# Designing a minibinder for a bacterial histidine phosphatase family protein

Target sequence: MQPFLFLRHGQSTANRDGVIAGSTDAALTELGEAQAREAAAALAGSGIRRIVASPLSRALRTAEAVADALGLPVETDAGLVERDWGVLEGQPLAARDGYFTNPEGGESWEAFRDRAWAACQPIIAAGPAPLARPSPVLIVAHAGIMRVLRDRLGLDFEAKGVANALPMRFTPPDSAGLPWTLEPVTKLQPEPASTPVIV

Starting binder sequence: SLEAERAAEEARQEYRKAAEKFLAVLESGKGTPDEIDESFRELKKRHKEFMEALEKVEGSEEFMELVEAVFQEFLQWFSN

Every structure here, and every gain, loss or tie in binding, is a computed estimate rather than a measurement.

## 1. D37Q/F74N/S79M

Binder D37 hydrogen-bonds to the backbone of target Y99, F100 and T101. Binder F74 rests on target P196, and binder S79 meets target L93 and R147. Would one anticipate weaker binding from D37Q/F74N/S79M than from the starting design?

Prediction: Yes, much weaker.

The complex cannot be modelled reliably. Aspartate's short, charged side chain suits a run of backbone NH groups, so its loss may matter, but any of the substitutions could be responsible.

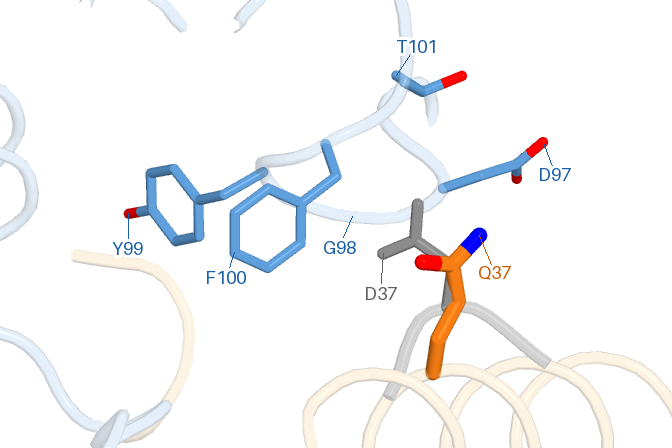
D37Q near target D97 to T101, with the old side chain gray, the new one orange and target residues blue. Each close-up shows one of several predicted models, with close polar atoms joined by dashes; a bond that most other predictions lack is treated as absent in the text.

## 2. R16L/L75V/F78M

Binder R16 hydrogen-bonds to the backbone of target I198 and V199. Binder L75 touches target L93 and A94, and binder F78 touches target Y99. Is R16L/L75V/F78M likely to make the binder stickier?

Prediction: No, likely less sticky.

Binder V75 keeps its partners, but M78 only grazes the target and L16 merely leans on target I198. Leucine cannot replace arginine's hydrogen bonds, a plausible part of the cost.

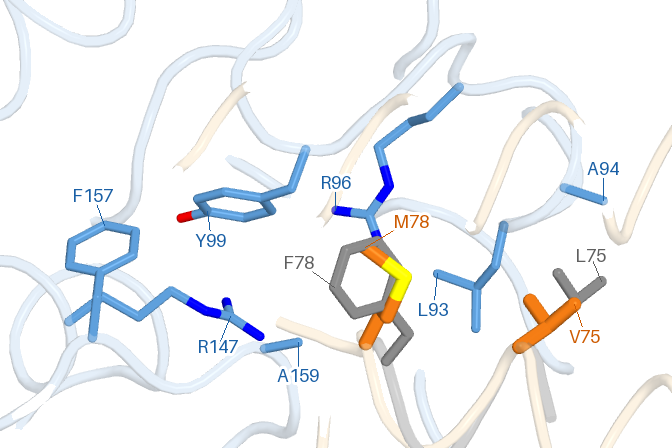
F78M and L75V among target L93, A94, R96 and Y99.

## 3. E20V/R41Q/E73N

Binder E20 lies against target I198, binder R41 forms a salt bridge with target D97, and binder E73 skims target P196. Before E20V/R41Q/E73N goes on an order sheet, is it expected to hurt binding?

Prediction: Yes, binding suffers badly.

No trustworthy arrangement emerges. Neutral glutamine cannot form the salt bridge, though the blame cannot be assigned to it alone.

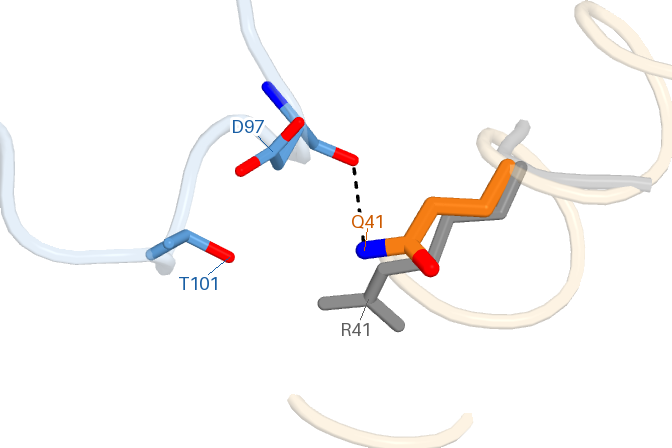
R41Q beside target D97 and T101.

## 4. E73Q

Binder E73 makes only glancing contact with target P196. Can E73Q be regarded as beneficial for predicted engagement of the target?

Prediction: Yes, it is beneficial, and E73Q is carried forward.

Binder Q73 settles against target P196, and binder W77 gains a hydrogen bond to the backbone of target A159. Glutamine keeps glutamate's reach without its charge, which probably suits this nonpolar neighbour.

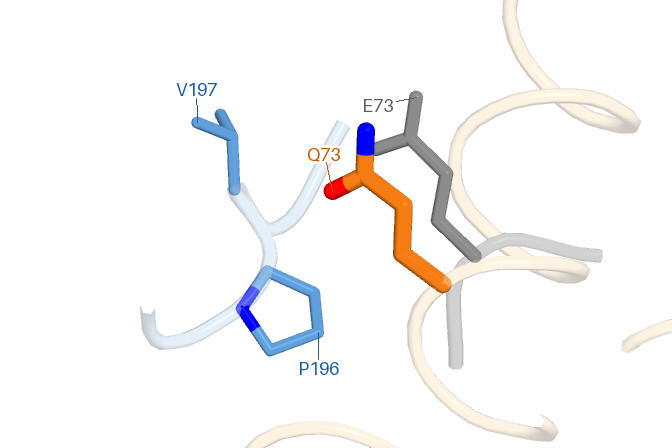
E73Q beside target P196 and V197.

## 5. F40H

Binder F40, in the second helix, lies over target D97 and G98. Is the target expected to be bound less tightly after F40H?

Prediction: No, about equally tightly, so the best design so far stands.

Histidine keeps the contact with target G98. Binder K44 replaces binder R41 in the salt bridge to target D97, and binder K30 pairs with target D156. The gains and losses may cancel.

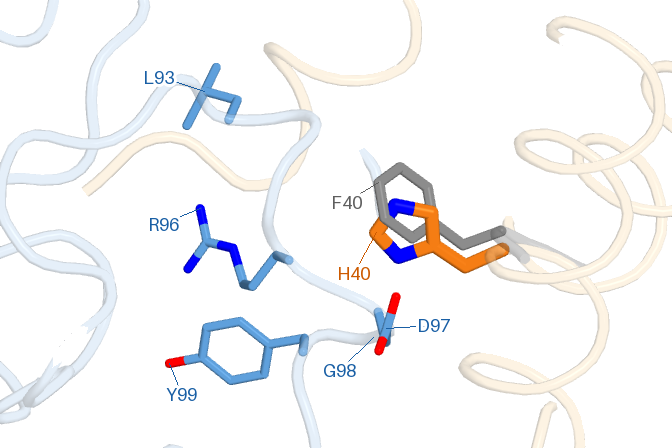
F40H near target R96, D97 and G98.

## 6. V70N/S79D/N80D

Binder V70 touches target V199. At the binder's tail, S79 hydrogen-bonds to target R8, and N80 to target R8, N15, E82 and R96. True or false: V70N/S79D/N80D is expected to outperform the best design so far?

Prediction: True, and all three substitutions are kept.

Binder D79 forms a salt bridge with target R8. Binder D80 forms one with target R96 and hydrogen-bonds to the backbone of target A21 and G22, while binder N70 bonds to the backbone of target V197. Acids plausibly suit this arginine-lined pocket despite the nearby negative charge of target E82, although no substitution is tested alone here.

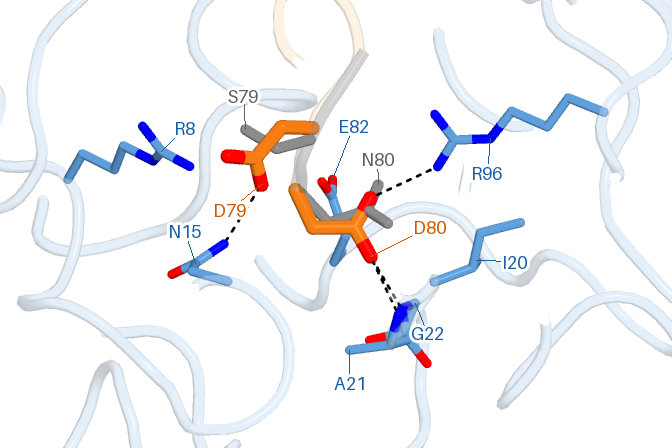
N80D and S79D among target R8, N15, A21, G22, E82 and R96.

## 7. L75K

Binder L75, in the third helix, sits against target L93 and A94. Would one anticipate weaker binding from L75K than from the best design so far?

Prediction: Yes, far weaker.

Lysine touches the same residues, while binder F40 loses contact with target R96 and G98. The likely problem is a positive charge placed against a nonpolar patch.

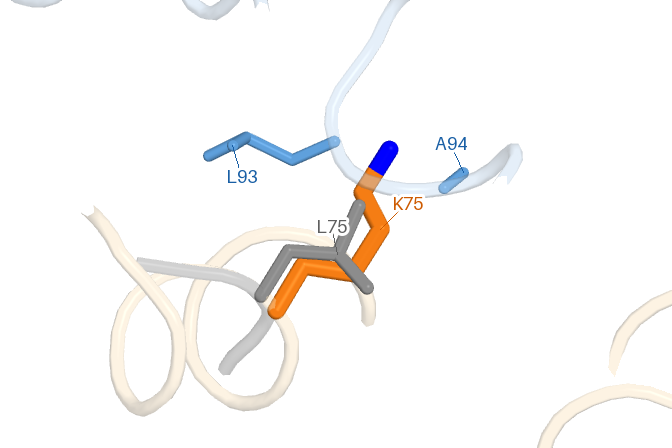
L75K against target L93 and A94.

## 8. E20Y/D37N/D80A

Binder E20 brushes target I198, binder D37 holds the backbone of target Y99 to T101, and binder D80 pairs with target R96. Is E20Y/D37N/D80A likely to make the binder stickier?

Prediction: No, likely far less sticky.

The model finds no dependable placement for the binder. Removing acids from two separate hydrogen-bond networks could explain this, but their shares, and that of the tyrosine, are unknown.

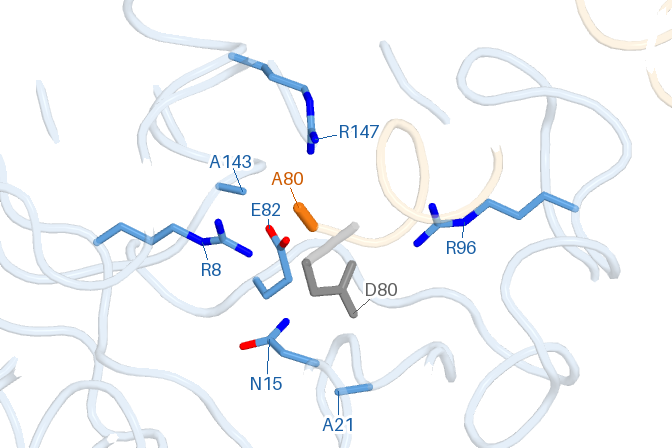
D80A near target R8, E82 and R96, with the variant laid onto the earlier design's pose.

## 9. R12Y/A19M/P33L

Binder R12, A19 and P33 touch target V199, I198 and F100, respectively. Before anyone orders R12Y/A19M/P33L, is it expected to hurt binding?

Prediction: Yes, binding suffers.

Binder Y12 meets target I198, L33 keeps target F100, and M19 finds no lasting partner. Binder R16 also loses its hydrogen bonds to target I198 and V199, so the bulkier residues may unsettle the first helix's hold.

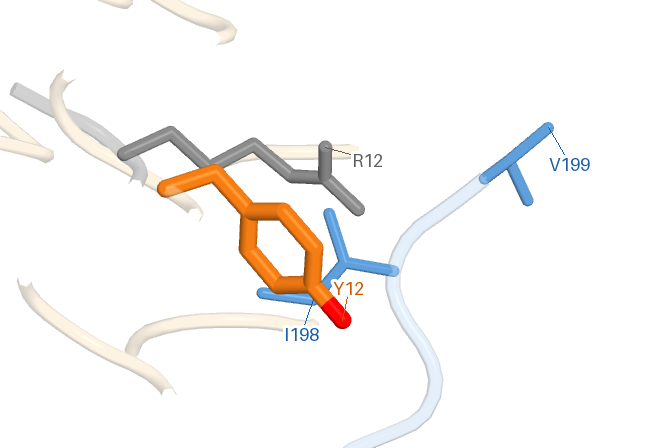
R12Y beside target I198 and V199.

## 10. F78M

Binder F78 rests on target Y99, and its backbone hydrogen-bonds to target R96. Can F78M be regarded as beneficial for predicted engagement?

Prediction: No, it is inconsequential and is not kept.

Methionine preserves both interactions and also leans on target R96. A long, flexible, nonpolar side chain can apparently stand in for the ring here.

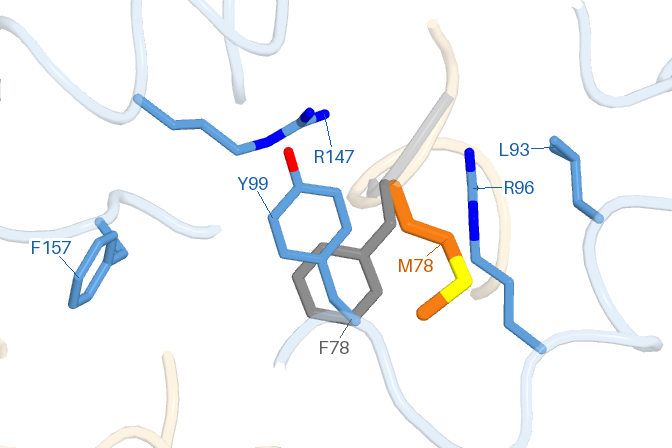
F78M near target R96, Y99 and F157.

## 11. G29L/N70K/F78V

Binder G29, in a loop, hardly reaches target D156. Binder N70 bonds to the backbone of target V197, and binder F78 meets target R96 and Y99. Is the target expected to be bound less tightly after G29L/N70K/F78V?

Prediction: Yes, much less tightly.

Binder L29 reaches target D156, but K70 and V78 lose the hydrogen bonds to target V197 and R96. Possible causes include lysine's charge beside target V199, valine's short reach and the loss of a flexible loop glycine.

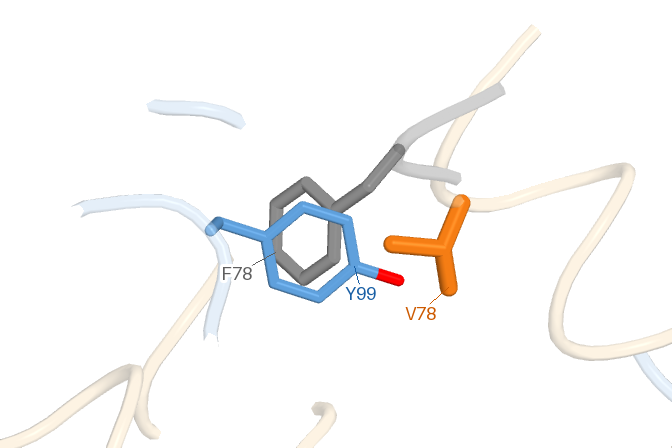
F78V beside target Y99, with the old binder laid onto the new pose.

## 12. R41Q/V67L/W77D

Binder R41 pairs with target D97, binder V67 touches target V199, and the backbone of binder W77 bonds to target R147. True or false: R41Q/V67L/W77D is expected to outperform the best design so far?

Prediction: False, it underperforms by a wide margin.

Binder Q41 still touches target D97 but has no salt bridge, and L67 scarcely meets target V199. Binder D77 keeps the backbone bond and touches target K160. Lost charge pairing and lost nonpolar bulk may both contribute.

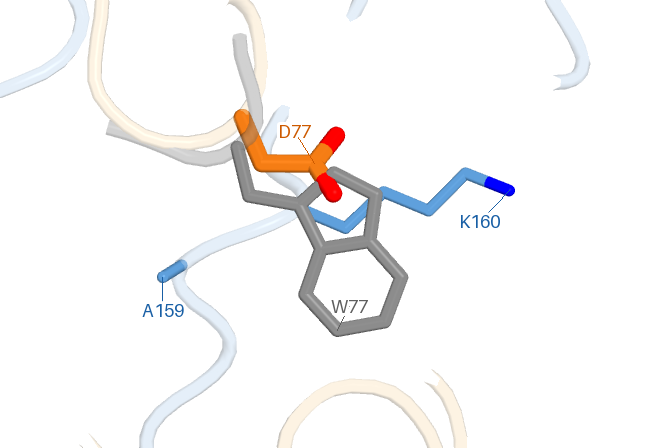
W77D near target A159 and K160.

## 13. D80T

Binder D80 pairs with target R96 and hydrogen-bonds to target R8, A21, G22 and A143. Would one anticipate weaker binding from D80T than from the best design so far?

Prediction: Yes, weaker binding is anticipated.

Threonine gives up that network and simply rests on target W85. This lone substitution suggests that aspartate's charge and shape help seat the tail in the pocket.

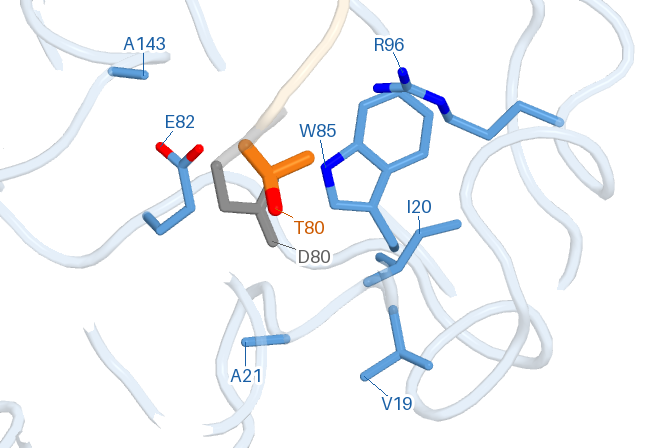
D80T near target A21, E82, W85 and R96.

## 14. F40L/N70L/D80N

Binder F40 covers target R96 to G98, binder N70 meets target V197 and V199, and binder D80 pairs with target R96. Is F40L/N70L/D80N likely to make the binder stickier?

Prediction: No, likely much less sticky.

Binder L40 only skims target G98 and Y99, and L70 touches both target valines without a hydrogen bond. Binder N80 loses the salt bridge and turns toward target N15 and L93. The missing ring and missing charge are both suspects.

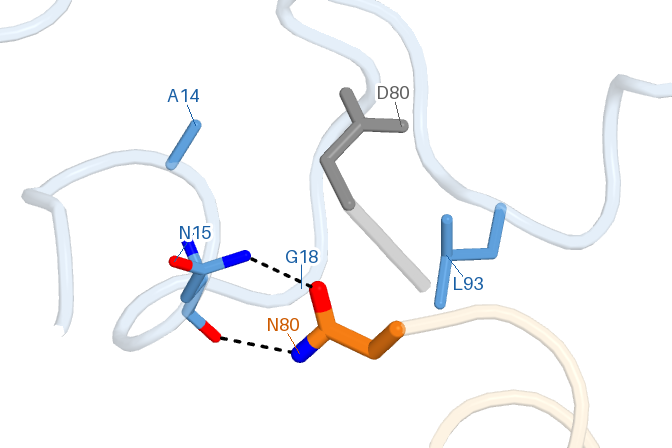
D80N near target N15 and L93, with the old binder laid onto the new pose.

## 15. L23P/N70L/Q73V

Binder L23 touches target T195 and I198, binder N70 bonds to target V197, and binder Q73 rests on target P196. Before L23P/N70L/Q73V is ordered, is it expected to hurt binding?

Prediction: No, it is essentially neutral, and the best design so far stands.

Binder L70 and V73 make nonpolar contacts with target V197 and P196, while P23 just brushes target T195. Proline usually strains a helix, and the contacts do not fully explain the tie.

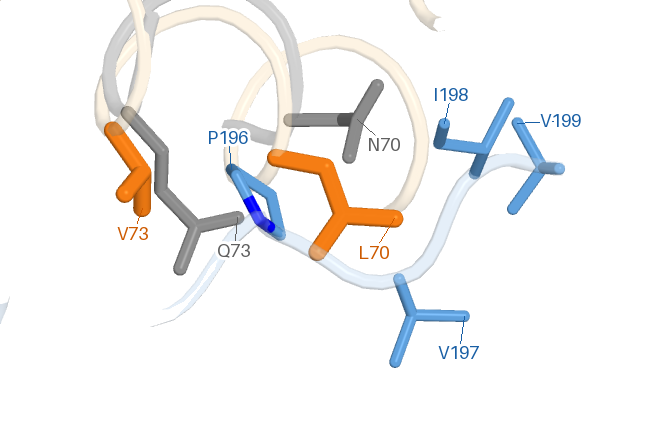
N70L and Q73V along target P196 to V199.

## 16. L75T

Binder L75 contacts the nonpolar target residues L93 and A94. Can L75T be regarded as beneficial for predicted engagement?

Prediction: No, it makes little difference and is not kept.

Threonine retains both contacts. Set beside L75K, this suggests that the patch accepts a smaller, mildly polar side chain more readily than a long, charged one.

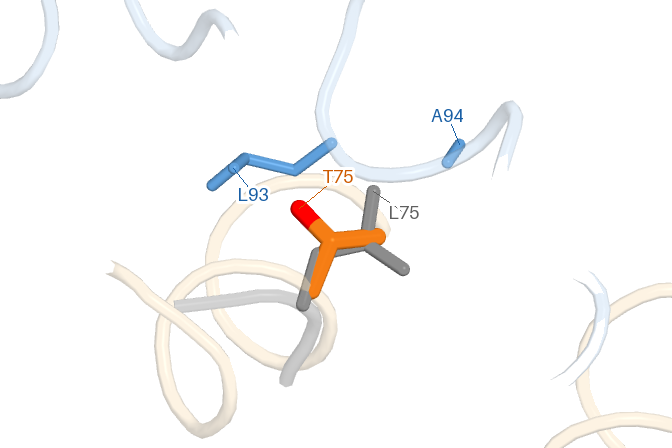
L75T against target L93 and A94.

## 17. L66W/N70F/W77I

Binder L66 and N70 touch target V199, N70 also bonds to target V197, and the backbone of binder W77 bonds to target R147. Is the target expected to be bound less tightly after L66W/N70F/W77I?

Prediction: No, more tightly, and this becomes the best design so far.

Binder F70 lies across target V197 and V199. Binder I77 keeps the backbone bond and nestles against target A159 and P196, while W66 hardly touches target V199. Better nonpolar packing probably outweighs the lost hydrogen bond, with the credit belonging to the set.

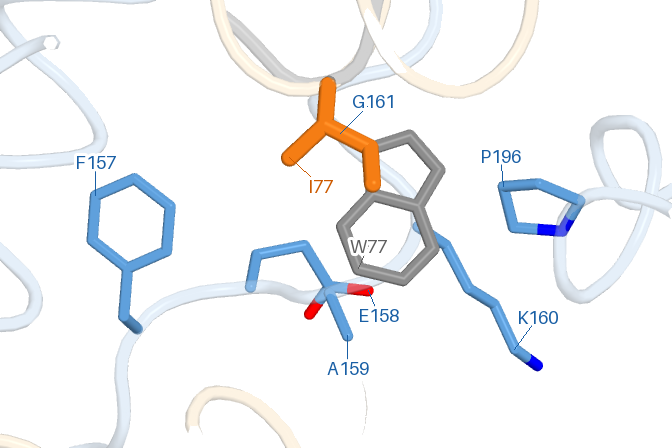
W77I near target F157, A159 and P196.

## 18. F40H/F70N/F78M

Binder F40 covers target R96 to G98, binder F70 covers target V197 and V199, and binder F78 touches target Y99 and F157. True or false: F40H/F70N/F78M is expected to outperform the best design so far?

Prediction: False, it underperforms.

Binder N70 regains the bond to target V197 but leaves V199. Binder H40 loses target D97, and M78 loses target F157. F40H and F78M are each neutral in earlier designs, which points toward F70N, although small packing losses could also add up.

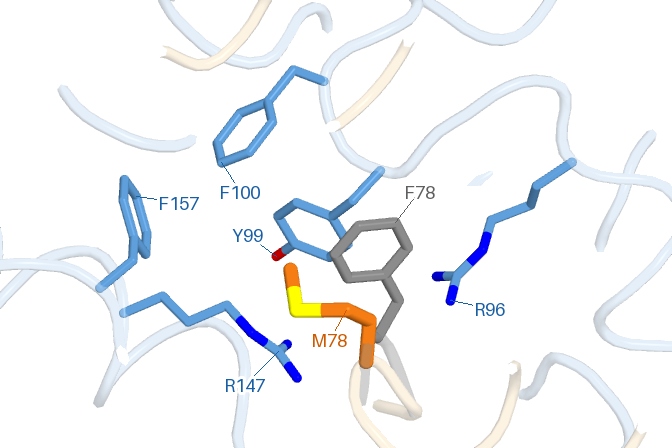
F78M among target R96, Y99 and F157.

## What this target wants

The best design overall is candidate 17, which carries L66W/V70F/E73Q/W77I/S79D/N80D relative to the start. It is predicted to bind far better, with a confidently modelled interface.

Final binder sequence: SLEAERAAEEARQEYRKAAEKFLAVLESGKGTPDEIDESFRELKKRHKEFMEALEKVEGSEEFMEWVEAFFQQFLQIFDD

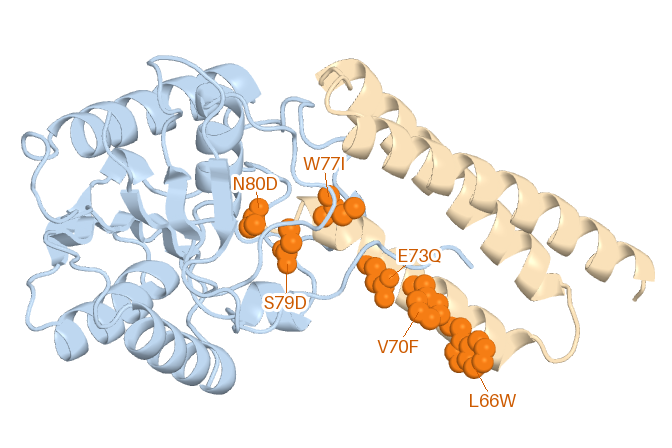
The whole final complex, with the target pale blue, the binder pale orange and side chains that differ from the start as orange spheres.

The predictions favor an acidic binder tail, D79 and D80, in the pocket lined by target R8, R96 and R147. The evidence is most direct for D80.

Along target P196 to V199, they favor uncharged packing from the binder's third helix, including F70, Q73, F74 and I77, with binder R16 hydrogen-bonding to the backbone. Of these, only Q73 shows its benefit alone.

At the target loop from R96 to T101, they favor keeping binder D37 for backbone hydrogen bonds and R41 opposite target D97, though both are only ever changed alongside other residues. A flat ring suits binder position 40, and a large nonpolar side chain suits 78. Against target L93 and A94, binder position 75 takes leucine or threonine.

The clearest things to avoid are lysine at binder position 75 and threonine in place of D80. More tentatively, the predictions disfavor charged side chains at binder positions 70 and 77, and first-helix substitutions that cost R16 its hydrogen bonds.